Researcher: The target is an XRE-family helix-turn-helix domain from a Clostridiaceae DNA-binding transcriptional regulator: MTIVAKNENLRAARLRSGMSIRMLSKTAGLSTATVSKIENKKSMPNPSTAKKICEALNSDFDNLFEITESGKGV

The starting antibody Fv, numbered sequentially along each chain, is: VH: DVQLVESGGGLVQPGGSRKLSCAASGFTFSSYDMHWVRQAPEKGLEWVAYINKIGNIKYYADTVKGRFTISRDNPKNTLFLQMTSLRSEDTAMYYCAREYYSEEYSTFYMDVWGAGTTVTVSS VL: DIQLTQSPASLAVSLGQRVTISCRASESLSLDGNNFLQWYQQKPGQPPKLLIYAASVLESGVPARFSGSGSGTDFSLNIHPVEEDDIAMYFCQQDDVLPYTFGGGTKLEIK

A model of the two together, with the target as the first chain:
């Protein structure tokens, strides 16, 4: 099982909160590259990273992320 | 005339406590994130703590985590650093600094600094 | 934590010479054309003063003889021509992620 970002929902939640990627990264305690890669589907977050983003955006996990049972190569 | 003025320094015994204050004037204090930065004698700069403009997001250097608490009183335009369990390695000049965010360049920087207040932990 | 290594630790130059101070980061400080690196000047007995932000942008009131360059992990502060007023410590600092970190400093003297 892996955590996958709902990219459009994540970007929309960030923009509605008035946050740049830089601001979200500082609020969540993450590097700018980490947040940028997750929002642009270049990286999959671990559970603690996903939690930090949800808390920073004051949004539920299911709004921003989903858990997929398929690994790569199914 | 934007100004930050630190106070509350002095001589303290190891294991003691001290609360530093930073009085802000000439700008809307509640609109700015703030930092404490320290400098040991004849040494470089060490970032100590951060607090956002609202006061609900705080971060600390590992060297002070669990011992120091940053806080702010926005109505009184004052930033604080509560220090406990002081050690000789905490001896330094303590600066408060205002953080500015440039949207154009996507960068945070400390554009205004106080003159500092010295904490000396005797040993 | 992102470590910043400055070189040289100190130098003495003649008035009018060029000075280059290097700052090397343990990981990239660049994303999407933006650089997360500042330079501060600290004169004896004074607090630090911002010179350059975003690696290359001069703060208001800073003389044009100061310039910054670099990207990725390698950054430079350049002073030309060096004047007597430039006797100070110089520090680089990253704003990519907390804890913010500083370089070890470079002491500039005039001989």
């Amino acid at each position: 099982m892996t955590i996958v970002a709902k990219n459009e929902n994540l970007r929309a939640a960030r923009l509605r909160s008035g946050m740049s990627i830089r601001m979200l990264s500082k609020t969540a305690g993450l590097s700018t590259a980490t947040v940028s890669k997750i929002e642009n589907k270049k990286s999959m977050p671990n559970p603690s990273t996903a939690k930090k983003i949800c808390e920073a955006l004051n949004s539920d996990f299911d709004n921003l992320f989903e858990i997929t049972e398929s690994g790569k190569g199914v | 005339d934007v100004q930050l003025v630190e106070s509350g320094g002095g001589l303290v015994q190891p294991g003691g406590s001290r609360k530093l204050s930073c009085a802000a004037s000439g700008f809307t204090f509640s609109s700015y994130d703030m930092h404490w930065v320290r400098q040991a004698p004849e040494k470089g700069l060490e970032w100590v703590a951060y607090i956002n403009k609202i006061g609900n997001i705080k971060y600390y250097a590992d060297t002070v985590k669990g011992r120091f608490t940053i806080s702010r009183d926005n109505p009184k335009n004052t930033l604080f650093l509560q220090m406990t369990s002081l050690r000789s390695e905490d001896t330094a000049m303590y600066y408060c600094a205002r953080e500015y965010y440039s949207e154009e360049y996507s960068t945070f920087y400390m554009d205004v600094w106080g003159a500092g207040t010295t904490v000396t932990v005797s040993s | 934590d992102i470590q910043l290594t400055q070189s040289p630790a100190s130098l003495a130059v003649s008035l009018g010479q060029r000075v280059t101070i290097s700052c090397r980061a343990s990981e990239s400080l660049s994303l999407d054309g933006n650089n997360f690196l500042q330079w501060y000047q600290q004169k004896p007995g004074q607090p630090p003063k911002l010179l350059i932000y975003a690696a290359s942008v001069l703060e208001s009131g800073v003389p044009a003889r100061f310039s910054g360059s670099g990207s990725g992990t390698d950054f430079s502060l350049n002073i030309h021509p060096v004047e007597e007023d430039d006797i100070a410590m110089y520090f680089c600092q990253q704003d990519d992620v907390l804890p913010y970190t500083f370089g070890g400093g470079t002491k500039l003297e005039i001989k």

How does it sit?

Modeller: All structures and outcomes here are computed, not measured. Antibody residues are marked heavy or light; the rest are the target's. The Fv covers the target's helical Arg22 and Lys26. Light Asp95 and Asp96 form salt bridges with Arg22, heavy Asp33 and Glu99 do so with Lys26, and heavy Phe108 lies against both.

Researcher: The first candidate combines heavy Ser106Gln and light Tyr100Trp. The serine touches Arg22 and hydrogen-bonds to it through its own backbone; the tyrosine grazes Lys26. Does binding weaken or strengthen?

Modeller: Neither; predicted binding is steady. Both keep the same contacts, and a backbone bond needs no particular side chain.

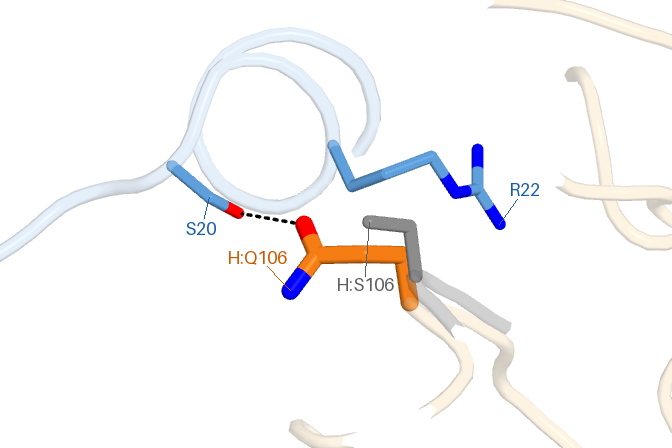
Heavy Ser106Gln by Ser20 and Arg22, with the old side chain gray, the new orange and target residues blue. The close-ups each come from a single predicted structure, whose polar contacts are dashed; the text goes by what most predictions agree on, which may be fewer bonds.

Researcher: What's the outcome of light Tyr100Trp alone, beside Lys26?

Modeller: No meaningful predicted shift. The larger ring still only brushes Lys26. Heavy Glu99 gains packing there, while light Asp96 loses its backbone bond to Arg22.

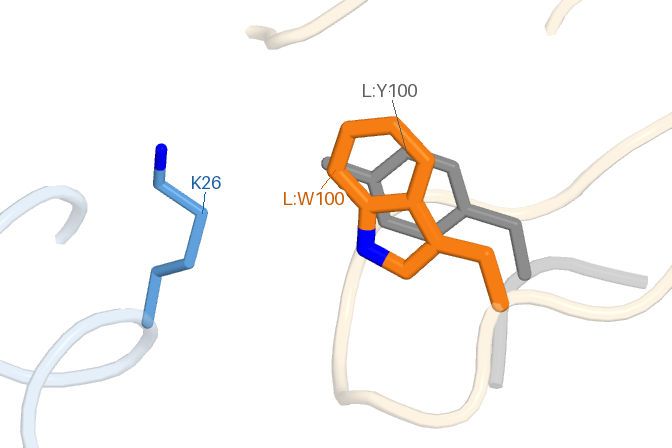
Light Tyr100Trp by Lys26.

Researcher: Heavy Tyr101, in CDR-H3, hydrogen-bonds to Ser20 and rests on Arg22 and Met23. What would you expect from Tyr101Pro?

Modeller: Probably weaker binding. Proline makes no lasting contact, presumably because it has neither the hydroxyl nor the aromatic ring's reach.

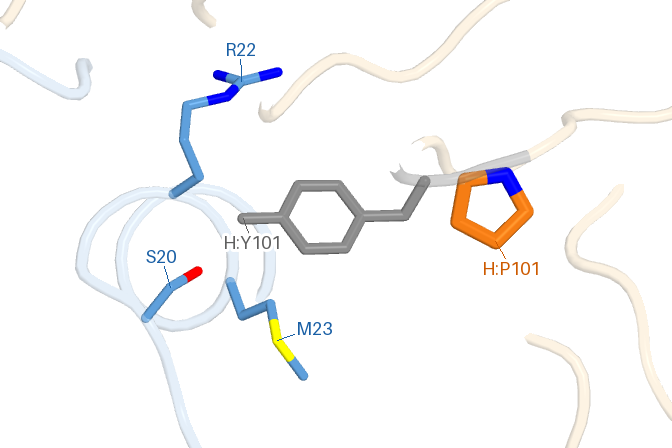
Heavy Tyr101Pro by Ser20, Arg22 and Met23.

Researcher: Is heavy Thr107Asp with light Leu31His and Tyr100Thr favourable? The original residues skim Arg22, pack against Thr32 and skim Lys26, respectively.

Modeller: No, the prediction is very unfavourable, with no reliable placement on the target. That leaves no contacts to show which mutation is responsible.

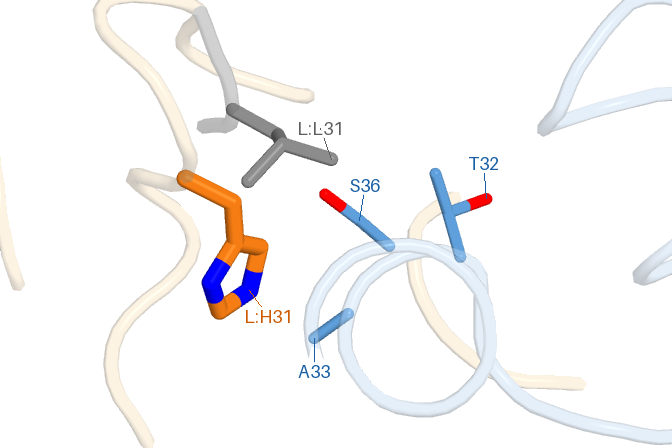
Light Leu31His by Thr32, Ala33 and Ser36.

Researcher: Heavy Asp33 pairs with Lys26, and heavy Phe108 covers Arg22 and Lys26. Do Asp33Asn and Phe108Val together weaken or strengthen binding?

Modeller: They weaken predicted binding sharply, leaving the pose uncertain. Removing both a countercharge and a broad ring plausibly leaves those long basic side chains poorly held.

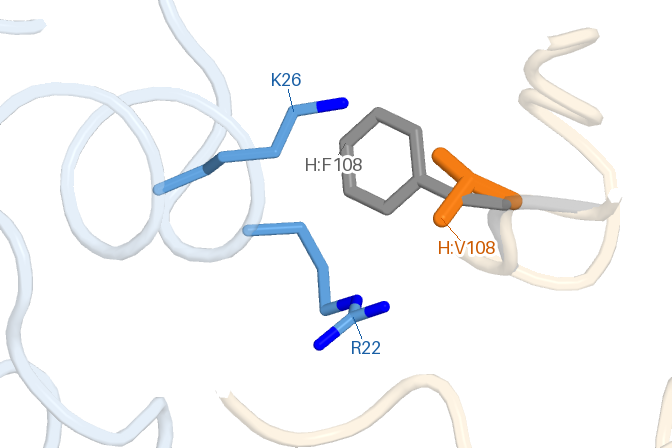
Heavy Phe108Val by Arg22 and Lys26, overlaid on the earlier pose.

Researcher: What's the outcome of heavy Ser106Gln, beside Arg22, with light Leu98Phe, where leucine leans on Lys26?

Modeller: A predicted improvement, making this the best design so far. Both positions keep their partners. Heavy Tyr59 adds a bond to Ala28's backbone, although heavy Tyr101's packing and light Asp96's salt bridge with Arg22 disappear. Phenylalanine may cover the lysine's hydrocarbon stem better, but it isn't tested alone.

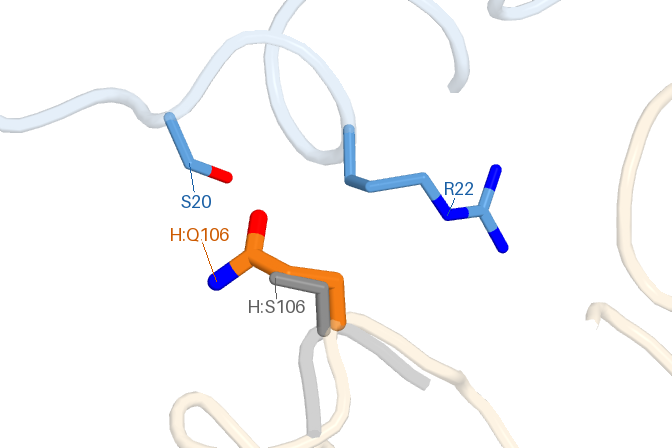
Heavy Ser106Gln by Ser20 and Arg22.

Researcher: Building on that, what would you expect from heavy Ile57Val with light Phe36Tyr? The isoleucine contacts Thr27, the phenylalanine Arg22 and Thr32.

Modeller: Probably a weaker hold. Tyrosine keeps both contacts and light Asp96 regains its salt bridge, but valine hardly reaches Thr27. Lost packing may matter, though the added hydroxyl could too.

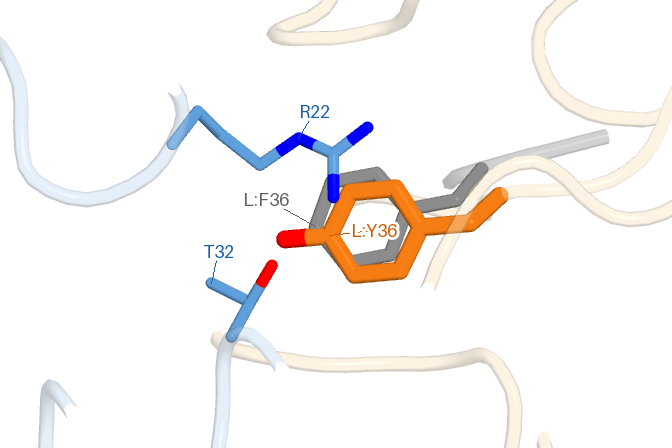
Light Phe36Tyr by Arg22 and Thr32.

Researcher: Is heavy Asp33Trp with light Leu31Val favourable? They replace a salt bridge partner of Lys26 and a contact with Thr32.

Modeller: No, it's predicted to be unfavourable. Tryptophan reaches Met23, valine touches Thr32 and Ala33, and light Tyr100 hydrogen-bonds to Lys26. These gains apparently don't repay the lost charge pair.

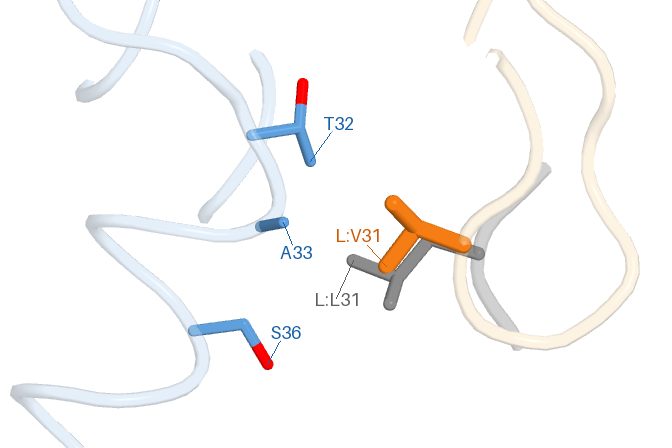
Light Leu31Val by Thr32, Ala33 and Ser36.

Researcher: Heavy Glu99 pairs with Lys26, and light Asp96 hydrogen-bonds to Arg22 and Thr32. Do heavy Glu99Tyr and light Asp96Tyr weaken or strengthen binding?

Modeller: They weaken it greatly in the prediction, and no dependable pose emerges. Bulky neutral rings likely suit this positive patch less than compact acids.

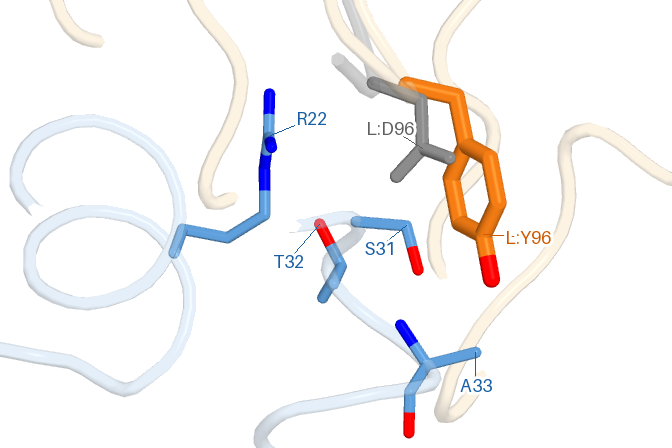
Light Asp96Tyr by Arg22, Ser31, Thr32 and Ala33, overlaid on the earlier pose.

Researcher: What's the outcome of heavy Ile57Phe and Met110Phe with light Tyr100Trp? The isoleucine touches Thr27, the methionine has no stable target contact, and the tyrosine grazes Lys26.

Modeller: A computed improvement, and all three carry forward. Heavy Phe57 extends CDR-H2 across Thr27, Glu55 and Ala56, while heavy Phe110 stays off the target. Light Trp100 and heavy Glu99 now press against Lys26, and heavy Tyr101 and light Asp96 recover their lost Arg22 contacts. Broader packing probably helps, but the credit can't be divided.

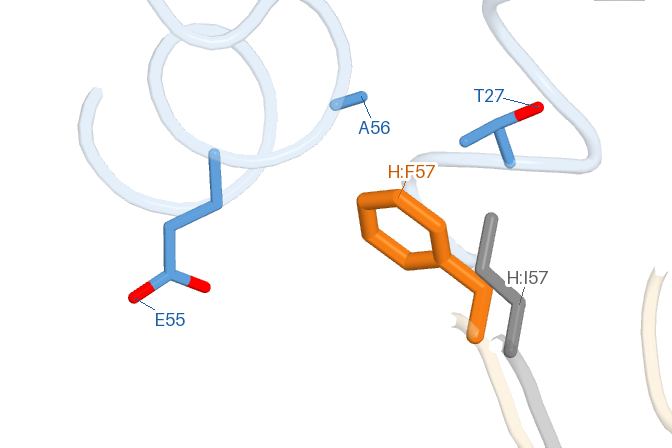
Heavy Ile57Phe by Thr27, Glu55 and Ala56.

Researcher: Heavy Glu103 has no consistent target contact. What would you expect Glu103Ser to do?

Modeller: Probably nothing, so the glutamate stays. Serine makes no contact either, suggesting that an acid adds little without a partner.

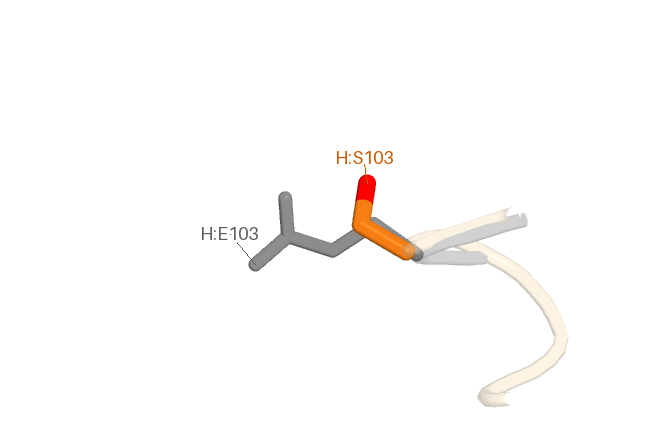
Heavy Glu103Ser, with no target residue close enough to draw.

Researcher: Is light Leu31Arg with Asp95Gly favourable? The leucine sits against Thr32, and the aspartate holds Arg22 by a salt bridge and a backbone bond.

Modeller: No, it's strongly unfavourable in the model, which can't place the antibody with confidence. Removing an acid and adding a positive charge probably both work against a basic surface.

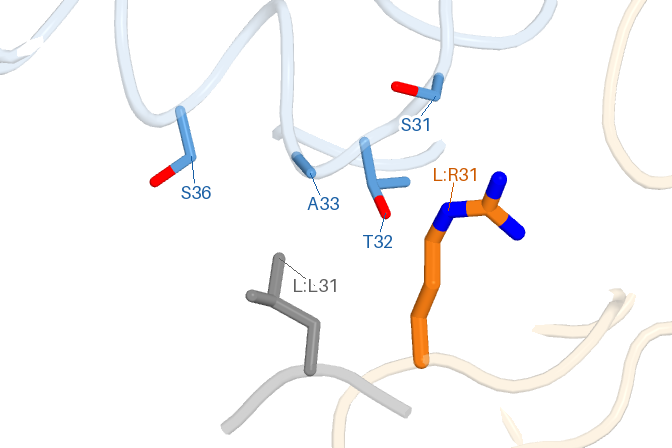
Light Leu31Arg by Ser31, Thr32, Ala33 and Ser36.

Researcher: Heavy Glu99 both packs against Lys26 and forms a salt bridge with it. Does Glu99Asp weaken or strengthen binding?

Modeller: It strengthens predicted binding, giving the best design so far. Aspartate keeps the salt bridge and drops the packing. The contacts don't explain the gain; perhaps the shorter acid fits with less strain.

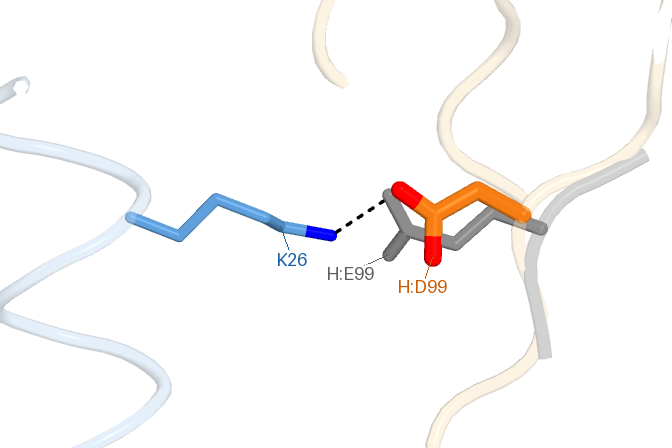
Heavy Glu99Asp by Lys26.

Researcher: What's the outcome of heavy Tyr101His with light Leu31Arg and Val97Tyr? The tyrosine engages Ser20, Arg22 and Met23, the leucine Thr32, and the valine Leu30 and Ser31.

Modeller: A large predicted reduction. Histidine keeps only Met23, arginine shifts to Ala33, and the new tyrosine keeps only Ser31. Light Asp96 gains a backbone bond to Arg22, but both it and light Phe36 release Thr32. The grip seems to loosen in several places at once.

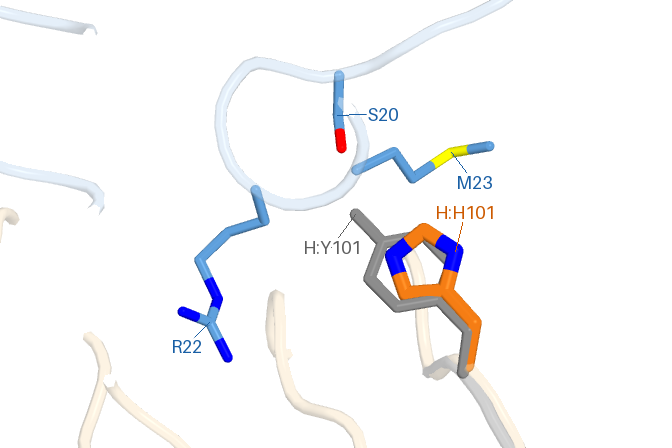
Heavy Tyr101His by Ser20, Arg22 and Met23.

Researcher: What would you expect from heavy Phe57Val and Gln106Asp with light Asp96Leu? The ring spans Thr27, Glu55 and Ala56, the glutamine bonds to Arg22, and the aspartate links Arg22 and Thr32.

Modeller: Probably much weaker binding. Valine loses Ala56, heavy Asp106 touches Arg22 without the backbone bond, and leucine gives up the salt bridge and hydrogen bonds. Heavy Tyr101 slips off Arg22, and light Leu31 and Phe36 off Thr32. New CDR-H2 contacts with Thr27, Glu55 and Asn58 apparently can't replace that network.

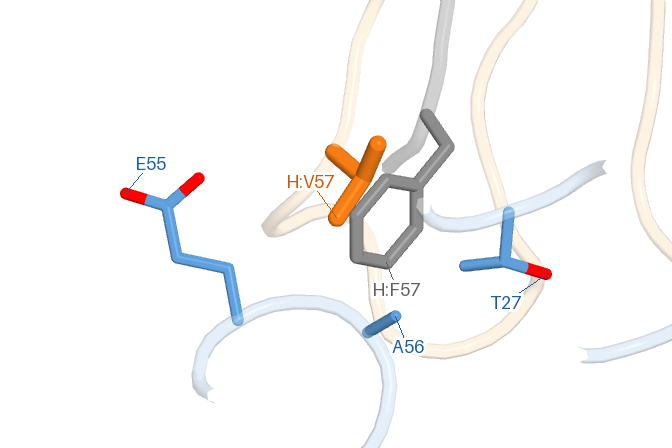
Heavy Phe57Val by Thr27, Glu55 and Ala56.

Researcher: Are heavy Phe57Ile, Asp99Glu and Gln106Leu favourable together? Those positions currently contact the Thr27 patch, Lys26 and Arg22, respectively.

Modeller: No, they're markedly unfavourable as modelled. Isoleucine only brushes Thr27 and loses Glu55 and Ala56. Glutamate keeps the salt bridge and adds packing, but reverses an earlier gain. Leucine retains the backbone bond without packing against Arg22. The costs probably accumulate.

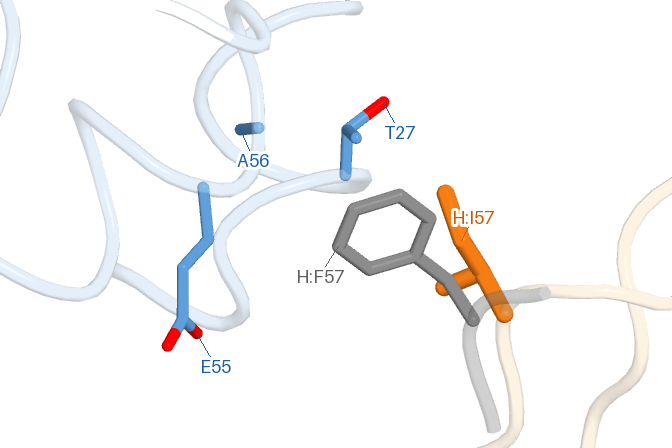
Heavy Phe57Ile by Thr27, Glu55 and Ala56.

Researcher: Which design is best overall?

Modeller: The one carrying heavy Ile57Phe, Glu99Asp, Ser106Gln and Met110Phe with light Leu98Phe and Tyr100Trp. It has a confidently modelled interface and is predicted to bind far better than the start. Its sequence is: VH: DVQLVESGGGLVQPGGSRKLSCAASGFTFSSYDMHWVRQAPEKGLEWVAYINKIGNFKYYADTVKGRFTISRDNPKNTLFLQMTSLRSEDTAMYYCARDYYSEEYQTFYFDVWGAGTTVTVSS VL: DIQLTQSPASLAVSLGQRVTISCRASESLSLDGNNFLQWYQQKPGQPPKLLIYAASVLESGVPARFSGSGSGTDFSLNIHPVEEDDIAMYFCQQDDVFPWTFGGGTKLEIK

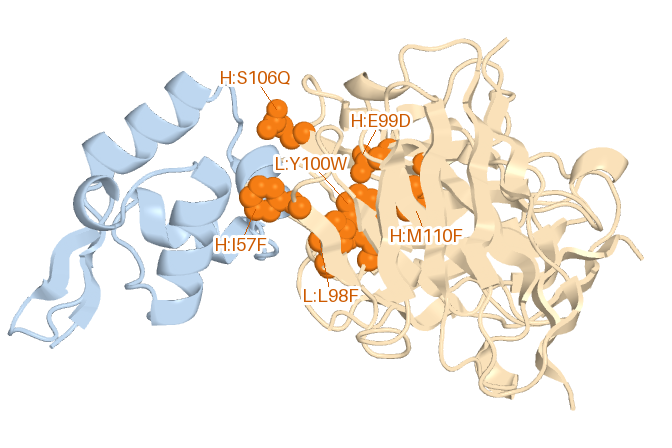
The final complex, with the target pale blue, the antibody pale orange and mutated side chains as orange spheres.

Researcher: What does this target want from a binder?

Modeller: The predictions favour acids around its two basic residues: light Asp95 and Asp96 for Arg22, with Asp96 also bonding to Thr32, and heavy Asp33 and Asp99 for Lys26. At heavy 99, aspartate beats glutamate.

They also favour aromatic cover: heavy Tyr101 and Phe108 and light Phe36 at Arg22, and heavy Tyr50 with light Phe98 and Trp100 at Lys26. Heavy Phe57 reaches Glu55 and Ala56, heavy Tyr59 bonds to the backbone from Thr27 to Gly29, and hydrophobic light Leu31 and Val97 line the stretch from Leu30 to Thr32.

Most of these preferences come from combined mutations, so they are tentative individually. The predictions argue against neutralising those acids, shrinking the rings at heavy 57, 101 or 108, and placing arginine at light 31.